# Side-chain swaps in a minibinder for a Cro/CI family regulator

The target is a Cro/CI family transcriptional regulator from Gammaproteobacteria.

Target sequence: MKKSDVISYFGGSCNTAKALGIKHPSVSGWGEIIPQGRAYQIEKITKGKLKFNPQLYQNDTKTN

Starting binder: MSKVDRAMMRLSPEELRAAKRIMKAVDREVKKLGLKATQDDLIKTIIKEQKKVDPKGNDKYDKVVGAAYKYMDQTLAIIKKLKKLLN

In silico complex, binder last:
Amino acid sequence: MKKSDVISYFGGSCNTAKALGIKHPSVSGWGEIIPQGRAYQIEKITKGKLKFNPQLYQNDTKTN
Amino acid sequence: MSKVDRAMMRLSPEELRAAKRIMKAVDREVKKLGLKATQDDLIKTIIKEQKKVDPKGNDKYDKVVGAAYKYMDQTLAIIKKLKKLLN
Repeated sequence: MKKSDVISYFGGSCNTAKALGIKHPSVSGWGEIIPQGRAYQIEKITKGKLKFNPQLYQNDTKTN
Repeated sequence: MSKVDRAMMRLSPEELRAAKRIMKAVDREVKKLGLKATQDDLIKTIIKEQKKVDPKGNDKYDKVVGAAYKYMDQTLAIIKKLKKLLN
């Protein structure tokens, strides 16, 4: 789940922080891909309008 | 093995205690609301209890949050099944 999509949905990083119950600097400090637990939370809050994509969080290194 | 079980296996002892506290709060809310409990009711409960376990809002409990919302989904699925059985 991209940080930019989350910020756009909630209308800013302050509104995002309020919706998630965390402080604004925590949201601002996210990379391009937000933490996995927060992605799952946001999918539930948005009722699927932002979807959790488990492939963004997979780190399958068995092949190499 | 359920999604909740897998999520809880990844938690440290501190994280596990926090997750169980949130799950107990979900259980209490469901007992209060019964079959009328909605996803929105439980989301509010989880955020309220999350603020108690992380009052500074530092976002250090990402795995705990993931486990809590998976528990919410399991709980809502049970409620949905019970509603169908009563019809």

None of these binders has been made or assayed, and all structures and binding effects are predictions.

## 1. Q39E/K56A/Y69F

With Q39E/K56A/Y69F, the modelled interface deteriorates relative to the starting design, which remains the parent. Binder F69 still lies against target Y40, Q41 and K44 but lacks the hydroxyl to hydrogen-bond with Q41. Binder E39 trades a hydrogen bond to the target's K44 backbone for a salt bridge with K47, while position 56 stays marginal. The binder's unchanged D62 also loses its hold on target G37.

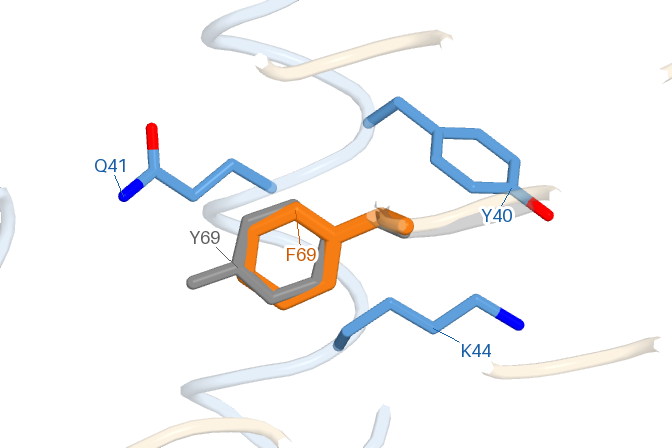
Binder swap Y69F, with the old side chain in gray, the new one in orange, and target Y40, Q41 and K44 in blue. These views use one predicted model apiece and draw its polar contacts as dashes; the text counts only contacts that most of the models share.

## 2. D59I/D62Y

The swaps D59I/D62Y make the modelled interface deteriorate sharply, and no reliable binding geometry emerges. In the parent, D59 forms a salt bridge with target R38 and a hydrogen bond with W30, while binder D62 bonds to the backbone of target G37 and R38. Both carboxylates vanish together, so their contributions cannot be separated.

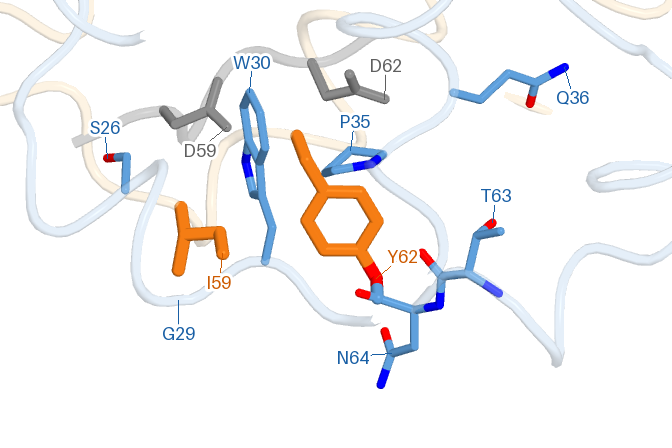
Binder swaps D59I/D62Y, with target S26, W30, P35 and Q36.

## 3. Q39R/K51A/D59A

Under Q39R/K51A/D59A, the modelled interface deteriorates severely and the binder's placement becomes uncertain. The alanines remove side chains that met target G21 and R38. Binder R39 brings positive charge to a site beside target K44 and K47, where repulsion is plausible.

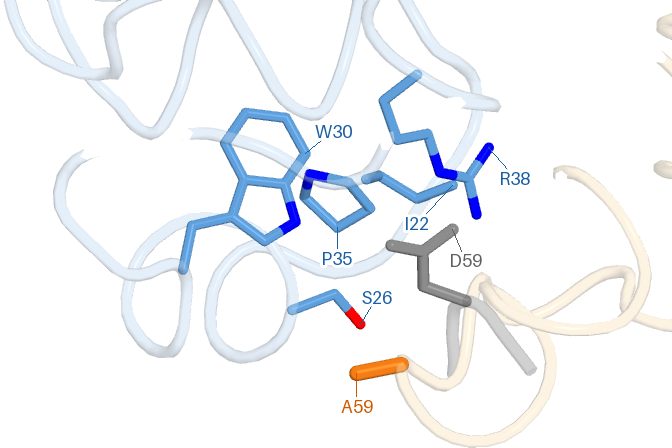
Binder swap D59A, with target I22, W30 and R38.

## 4. D40Y/V65Q/G66N

Combining D40Y/V65Q/G66N causes a large deterioration of the modelled interface, leaving no dependable structure to inspect. Tyrosine cannot reproduce the salt bridge between binder D40 and target K47. The other swaps introduce amides opposite the target's G37–Q41 stretch, where they may be buried without hydrogen-bond partners.

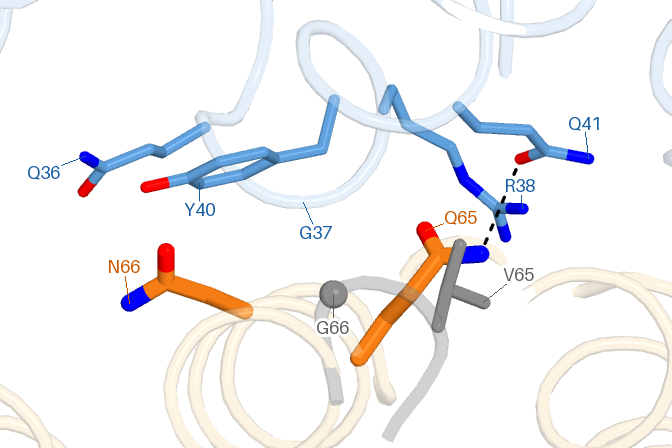
Binder swaps V65Q/G66N, with target G37, R38, Y40 and Q41.

## 5. N58Q/D62Y

For N58Q/D62Y, the modelled interface deteriorates. Binder Q58 keeps its backbone hydrogen bond to target S26 but loses the bond to K23. Binder Y62 still touches target P35 and reaches N64, yet gives up the G37 and R38 backbone. Those target residues begin a helix, where exposed amide groups probably suit a small carboxylate better than an aromatic ring.

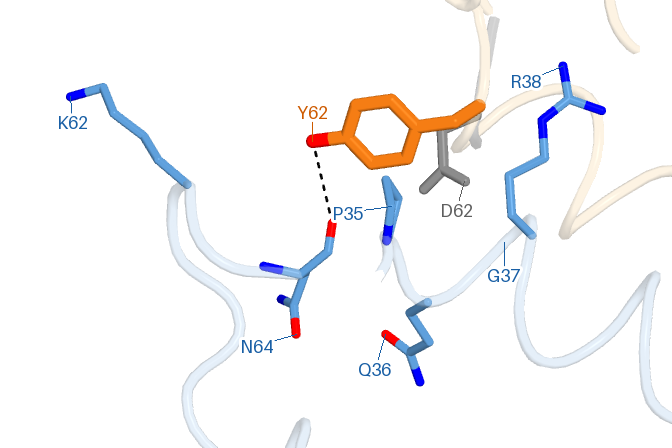
Binder swap D62Y, with target P35, G37, R38 and N64.

## 6. Q39E/V65Y/G66S

The variant Q39E/V65Y/G66S sees its modelled interface deteriorate. Binder E39 again exchanges the backbone of target K44 for the charge of K47. Binder Y65 keeps contact with target R38 but not Q41, and binder S66 only grazes the surface. The binder loop also rearranges, gaining a hydrogen bond from K56 to target S26 while losing those made by its own G57 and N58.

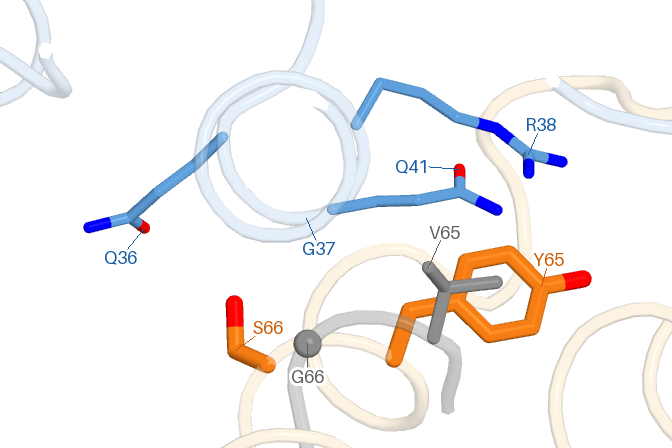
Binder swaps V65Y/G66S, with target Q36, G37, R38 and Q41.

## 7. D40R/Q50R/N58S

With D40R/Q50R/N58S, the modelled interface deteriorates greatly, and the complex is poorly defined. Binder R40 reverses the charge facing target K47. Binder R50 replaces a glutamine that hydrogen-bonded to target R38 and the L20 and G21 backbone. Both arginines may therefore meet like charges, while the shorter binder S58 may fall short of target K23.

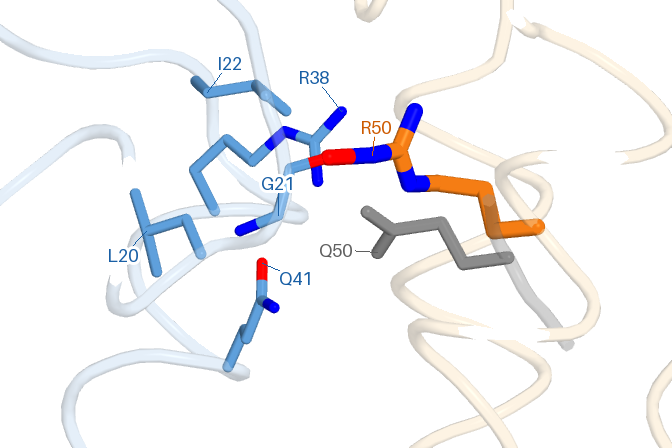
Binder swap Q50R, with target L20, G21 and R38.

## 8. D62P/D73A

The pair D62P/D73A brings a steep deterioration of the modelled interface, with no trustworthy docking. Proline cannot supply the bonds from binder D62 to the start of the target helix. Farther along binder helix 4, alanine removes D73's hydrogen bond to target Y40 and salt bridge with K44. The helix presumably loses its polar anchoring at both ends of the contact.

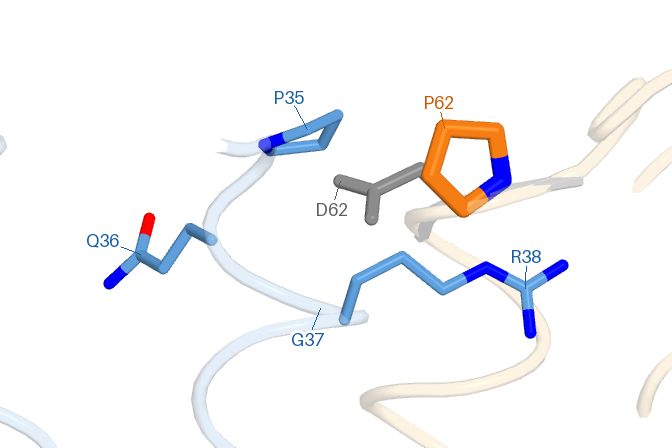
Binder swap D62P, with target P35, Q36, G37 and R38.

## 9. I47M/Q50M/D73R

After I47M/Q50M/D73R, the modelled interface deteriorates heavily and the binder finds no settled position. Binder I47 only skimmed the target around L20. Methionine cannot replace the hydrogen bonds of binder Q50, and binder R73 puts a positive charge where an acid paired with target K44, which may turn attraction into repulsion.

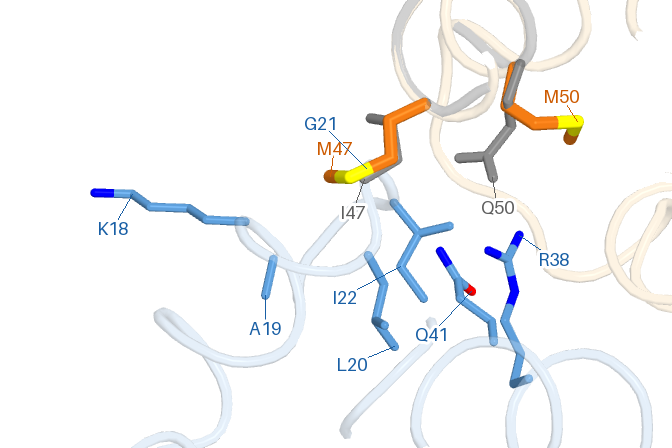
Binder swaps I47M/Q50M, with target L20, G21, R38 and Q41.

## 10. K51T/K56A/D59K

With K51T/K56A/D59K, the modelled interface improves, and this variant becomes the parent. The backbone of binder A56 now hydrogen-bonds to target S26 and the K23 backbone. Binder K59 rests on target P35, abandoning the aspartate's links to I22, W30 and R38. Binder T51 hardly reaches target G21, and binder Q50 loses its hydrogen bonds.

In return, binder D62 adds a bond to the backbone of target Q36, and binder V65 meets target G37. Better seating may outweigh the losses, although no single swap can be credited. The salt bridge at position 59 is evidently dispensable in this setting.

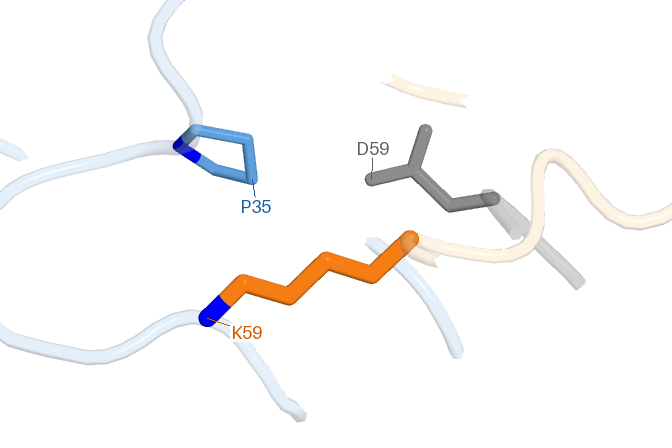
Binder swap D59K, with target P35.

## 11. V65W/M72D

Introducing V65W/M72D makes the modelled interface deteriorate drastically, with no credible bound arrangement. Binder V65 fits against target G37 and R38, where tryptophan may be too bulky. Binder M72 lies along target K44. An aspartate could in principle attract that lysine, but it offers little nonpolar surface to the lysine's hydrocarbon stem.

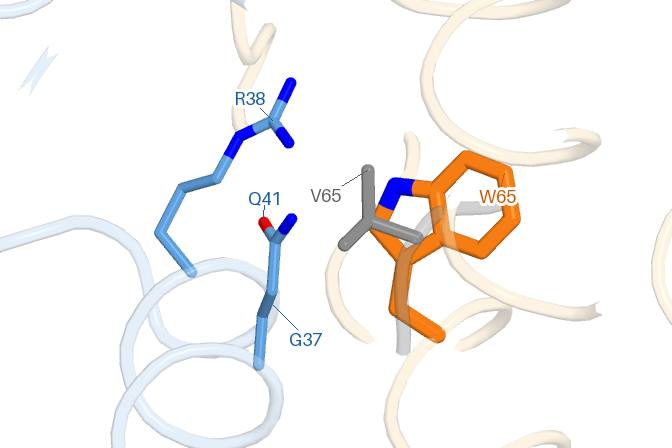
Binder swap V65W, with target G37, R38 and Q41.

## 12. D40W/P55Q/V65W

In D40W/P55Q/V65W, the modelled interface deteriorates sharply and the binding mode is unresolved. The binder loses the acid that pairs with target K47, along with a loop proline near target G21–K23. Tryptophan at 65 again accompanies a large setback, which suggests crowding without proving it.

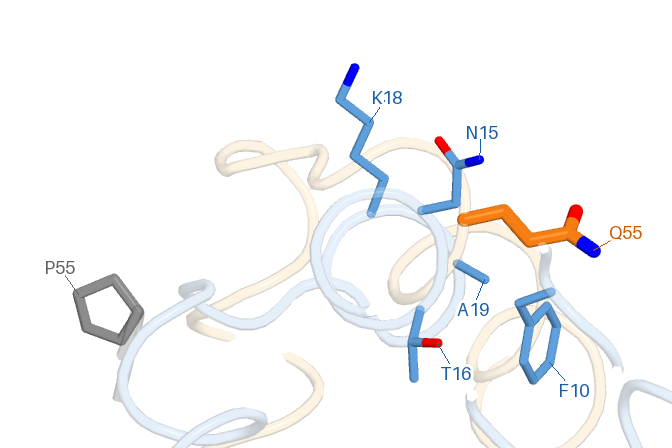
Binder swap P55Q, with target N15, T16, K18 and A19.

## 13. K48R/G66F/D73E

The swaps K48R/G66F/D73E improve the modelled interface greatly, and all are carried into the new parent. Where binder G66 scarcely met the target, F66 lies against target Q36, G37, Y40 and F52. Glycine at target position 37 likely leaves room for a ring to settle near the aromatic residues.

Binder E73 keeps the hydrogen bond to target Y40 and the salt bridge with K44, though with less packing. Position 48 has no lasting contact before or after. F66 is thus the likeliest source of the gain, but it is not tested alone.

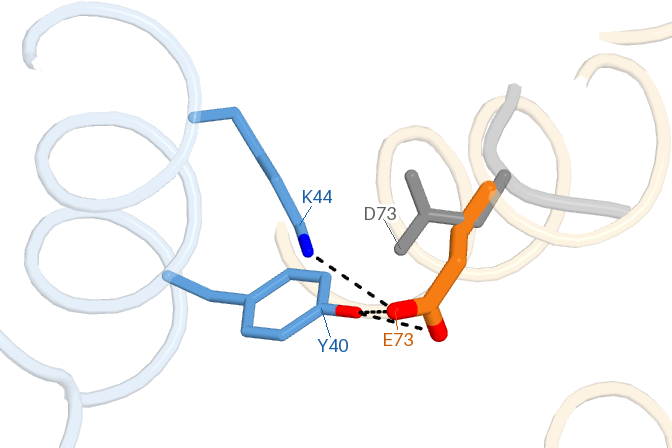
Binder swap D73E, with target Y40 and K44.

## 14. Q39E/N58D

With Q39E/N58D, the modelled interface deteriorates severely. Binder E39 loses the hydrogen bond to the backbone of target K44, this time without a compensating salt bridge. Glutamine can donate a hydrogen to a backbone carbonyl and glutamate cannot, which may explain why every variant with Q39E fares poorly.

Binder D58 makes no stable contact, and nearby A56 loses its bond to target K23. New links, including a salt bridge from binder D54 to target R38, do not make up the difference.

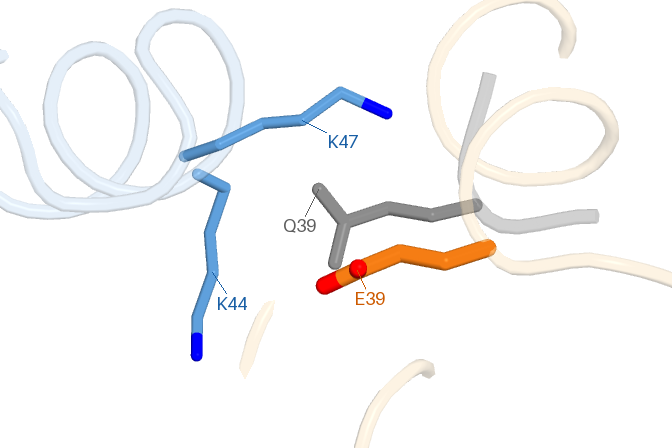
Binder swap Q39E, with target K44 and K47.

## 15. K24R/N58D/Y69F

The combination K24R/N58D/Y69F produces a large deterioration of the modelled interface, and the binder cannot be placed reliably. In the parent, K24 has no persistent target contact and N58 only brushes target S26. The clearest chemical loss is the hydroxyl of binder Y69, which bonds to target Q41, though this may not explain so large an effect.

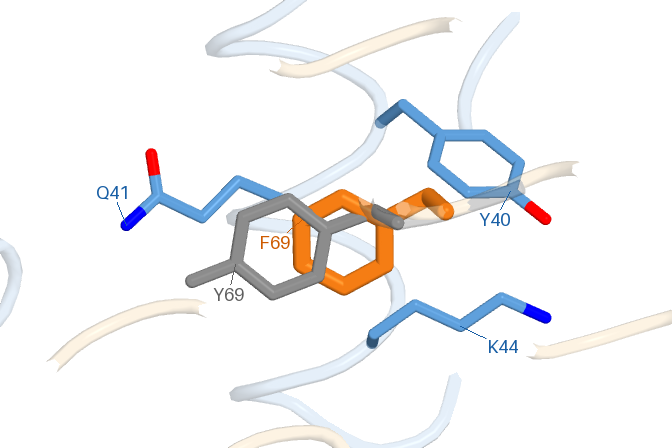
Binder swap Y69F, with target Y40, Q41 and K44.

## 16. I47S/G57N/D62P

Under I47S/G57N/D62P, the modelled interface deteriorates steeply, leaving no well-defined complex. Serine shortens a side chain that now rests on target L20, and replacing binder G57 may restrict the loop's shape. Proline removes the binder carboxylate that holds the backbone of target Q36, G37 and R38.

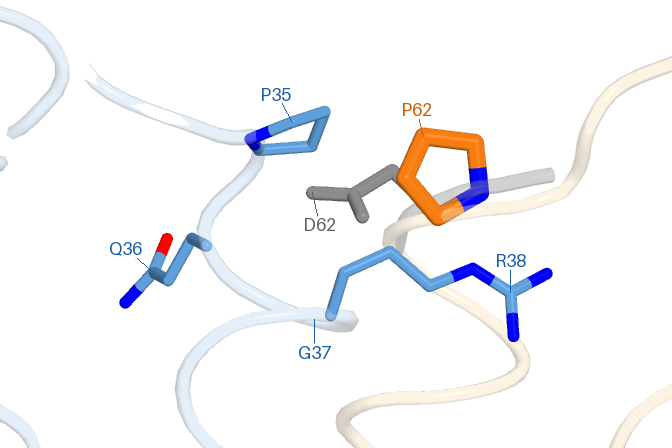
Binder swap D62P, with target P35 through R38.

## 17. V53I/K70L

For V53I/K70L, the modelled interface improves, and the variant takes over as parent. Binder L70 lies on target Y40 as the lysine did, but a branched, uncharged side chain may cover the ring better. Neighbouring binder E73 loses its hydrogen bond to target Y40 while gaining close contact with Y40 and K44. Position 53 has no consistent target contact, so any contribution is probably indirect.

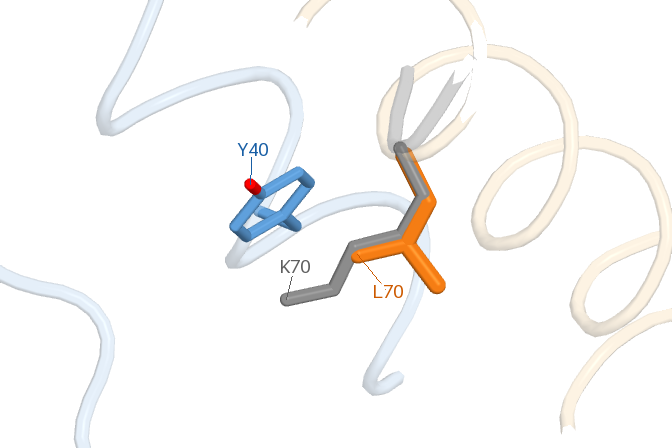
Binder swap K70L, with target Y40.

## 18. D62Q/L70V

The swaps D62Q/L70V make the modelled interface deteriorate greatly, with no convincing docked structure. Glutamine can form hydrogen bonds, but it is neutral and longer than binder D62, so it may fit the target's Q36–R38 backbone poorly. Binder V70 may also be too short to cover target Y40.

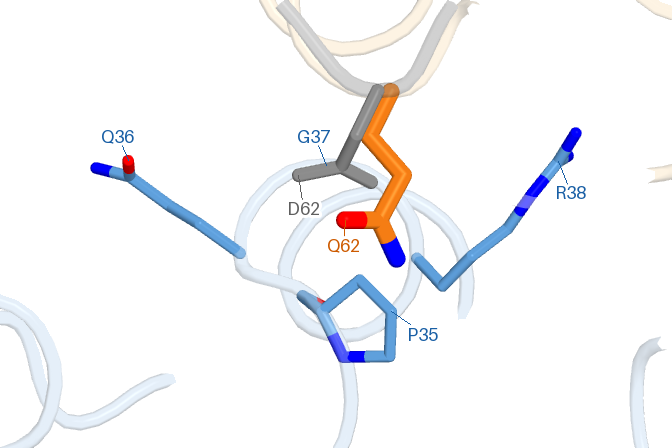
Binder swap D62Q, with target P35, Q36, G37 and R38.

## 19. N58S/F66G/Y69F

With N58S/F66G/Y69F, the modelled interface deteriorates drastically and the binder's orientation is left in doubt. Binder N58 is peripheral, but the other swaps remove the ring that covers target G37 and F52 and the hydroxyl that bonds to target Q41. The result fits an important role for binder F66 and Y69 without separating them.

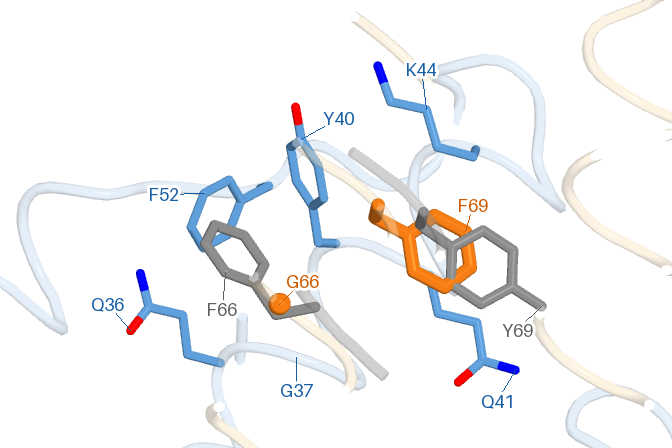
Binder swaps F66G/Y69F, with target G37, Y40, Q41 and F52.

## The resulting design

The best design is variant 17, which carries K48R/K51T/V53I/K56A/D59K/G66F/K70L/D73E. Its modelled interface is greatly improved over the start and is predicted with confidence.

Final binder: MSKVDRAMMRLSPEELRAAKRIMKAVDREVKKLGLKATQDDLIKTIIREQTKIDPAGNKKYDKVVFAAYLYMEQTLAIIKKLKKLLN

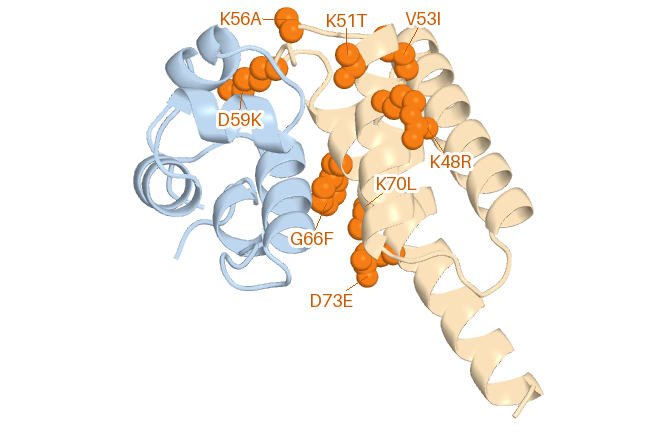
The final complex, with the target in pale blue, the binder in pale orange, and side chains that differ from the start as orange spheres.

## What the target wants

The predictions favor a binder whose helix 4 follows the target from P35 to K44. At binder position 62, they favor aspartate, which caps the exposed backbone of target Q36–R38. Beyond it, they favor a compact valine at 65, phenylalanine at 66 against target G37, Y40 and F52, and tyrosine at 69 to bond with target Q41. Nonpolar binder L70 and M72 cover target Y40 and K44 respectively, and an acid at 73 pairs with that lysine.

On binder helix 3, the favored residues are a hydrogen-donating Q39 for the backbone of target K44, an acidic D40 for target K47, and a nonpolar I43 against target K44 and I45. The binder loop holds target K23 and S26 through its backbone and needs no acid at 59.

The predictions disfavor variants that replace binder D62, remove the acid at 40 or 73, enlarge V65, put glutamate at 39 or strip the hydroxyl from Y69. Each of these swaps comes with others, so the warnings rest on recurring patterns rather than isolated effects.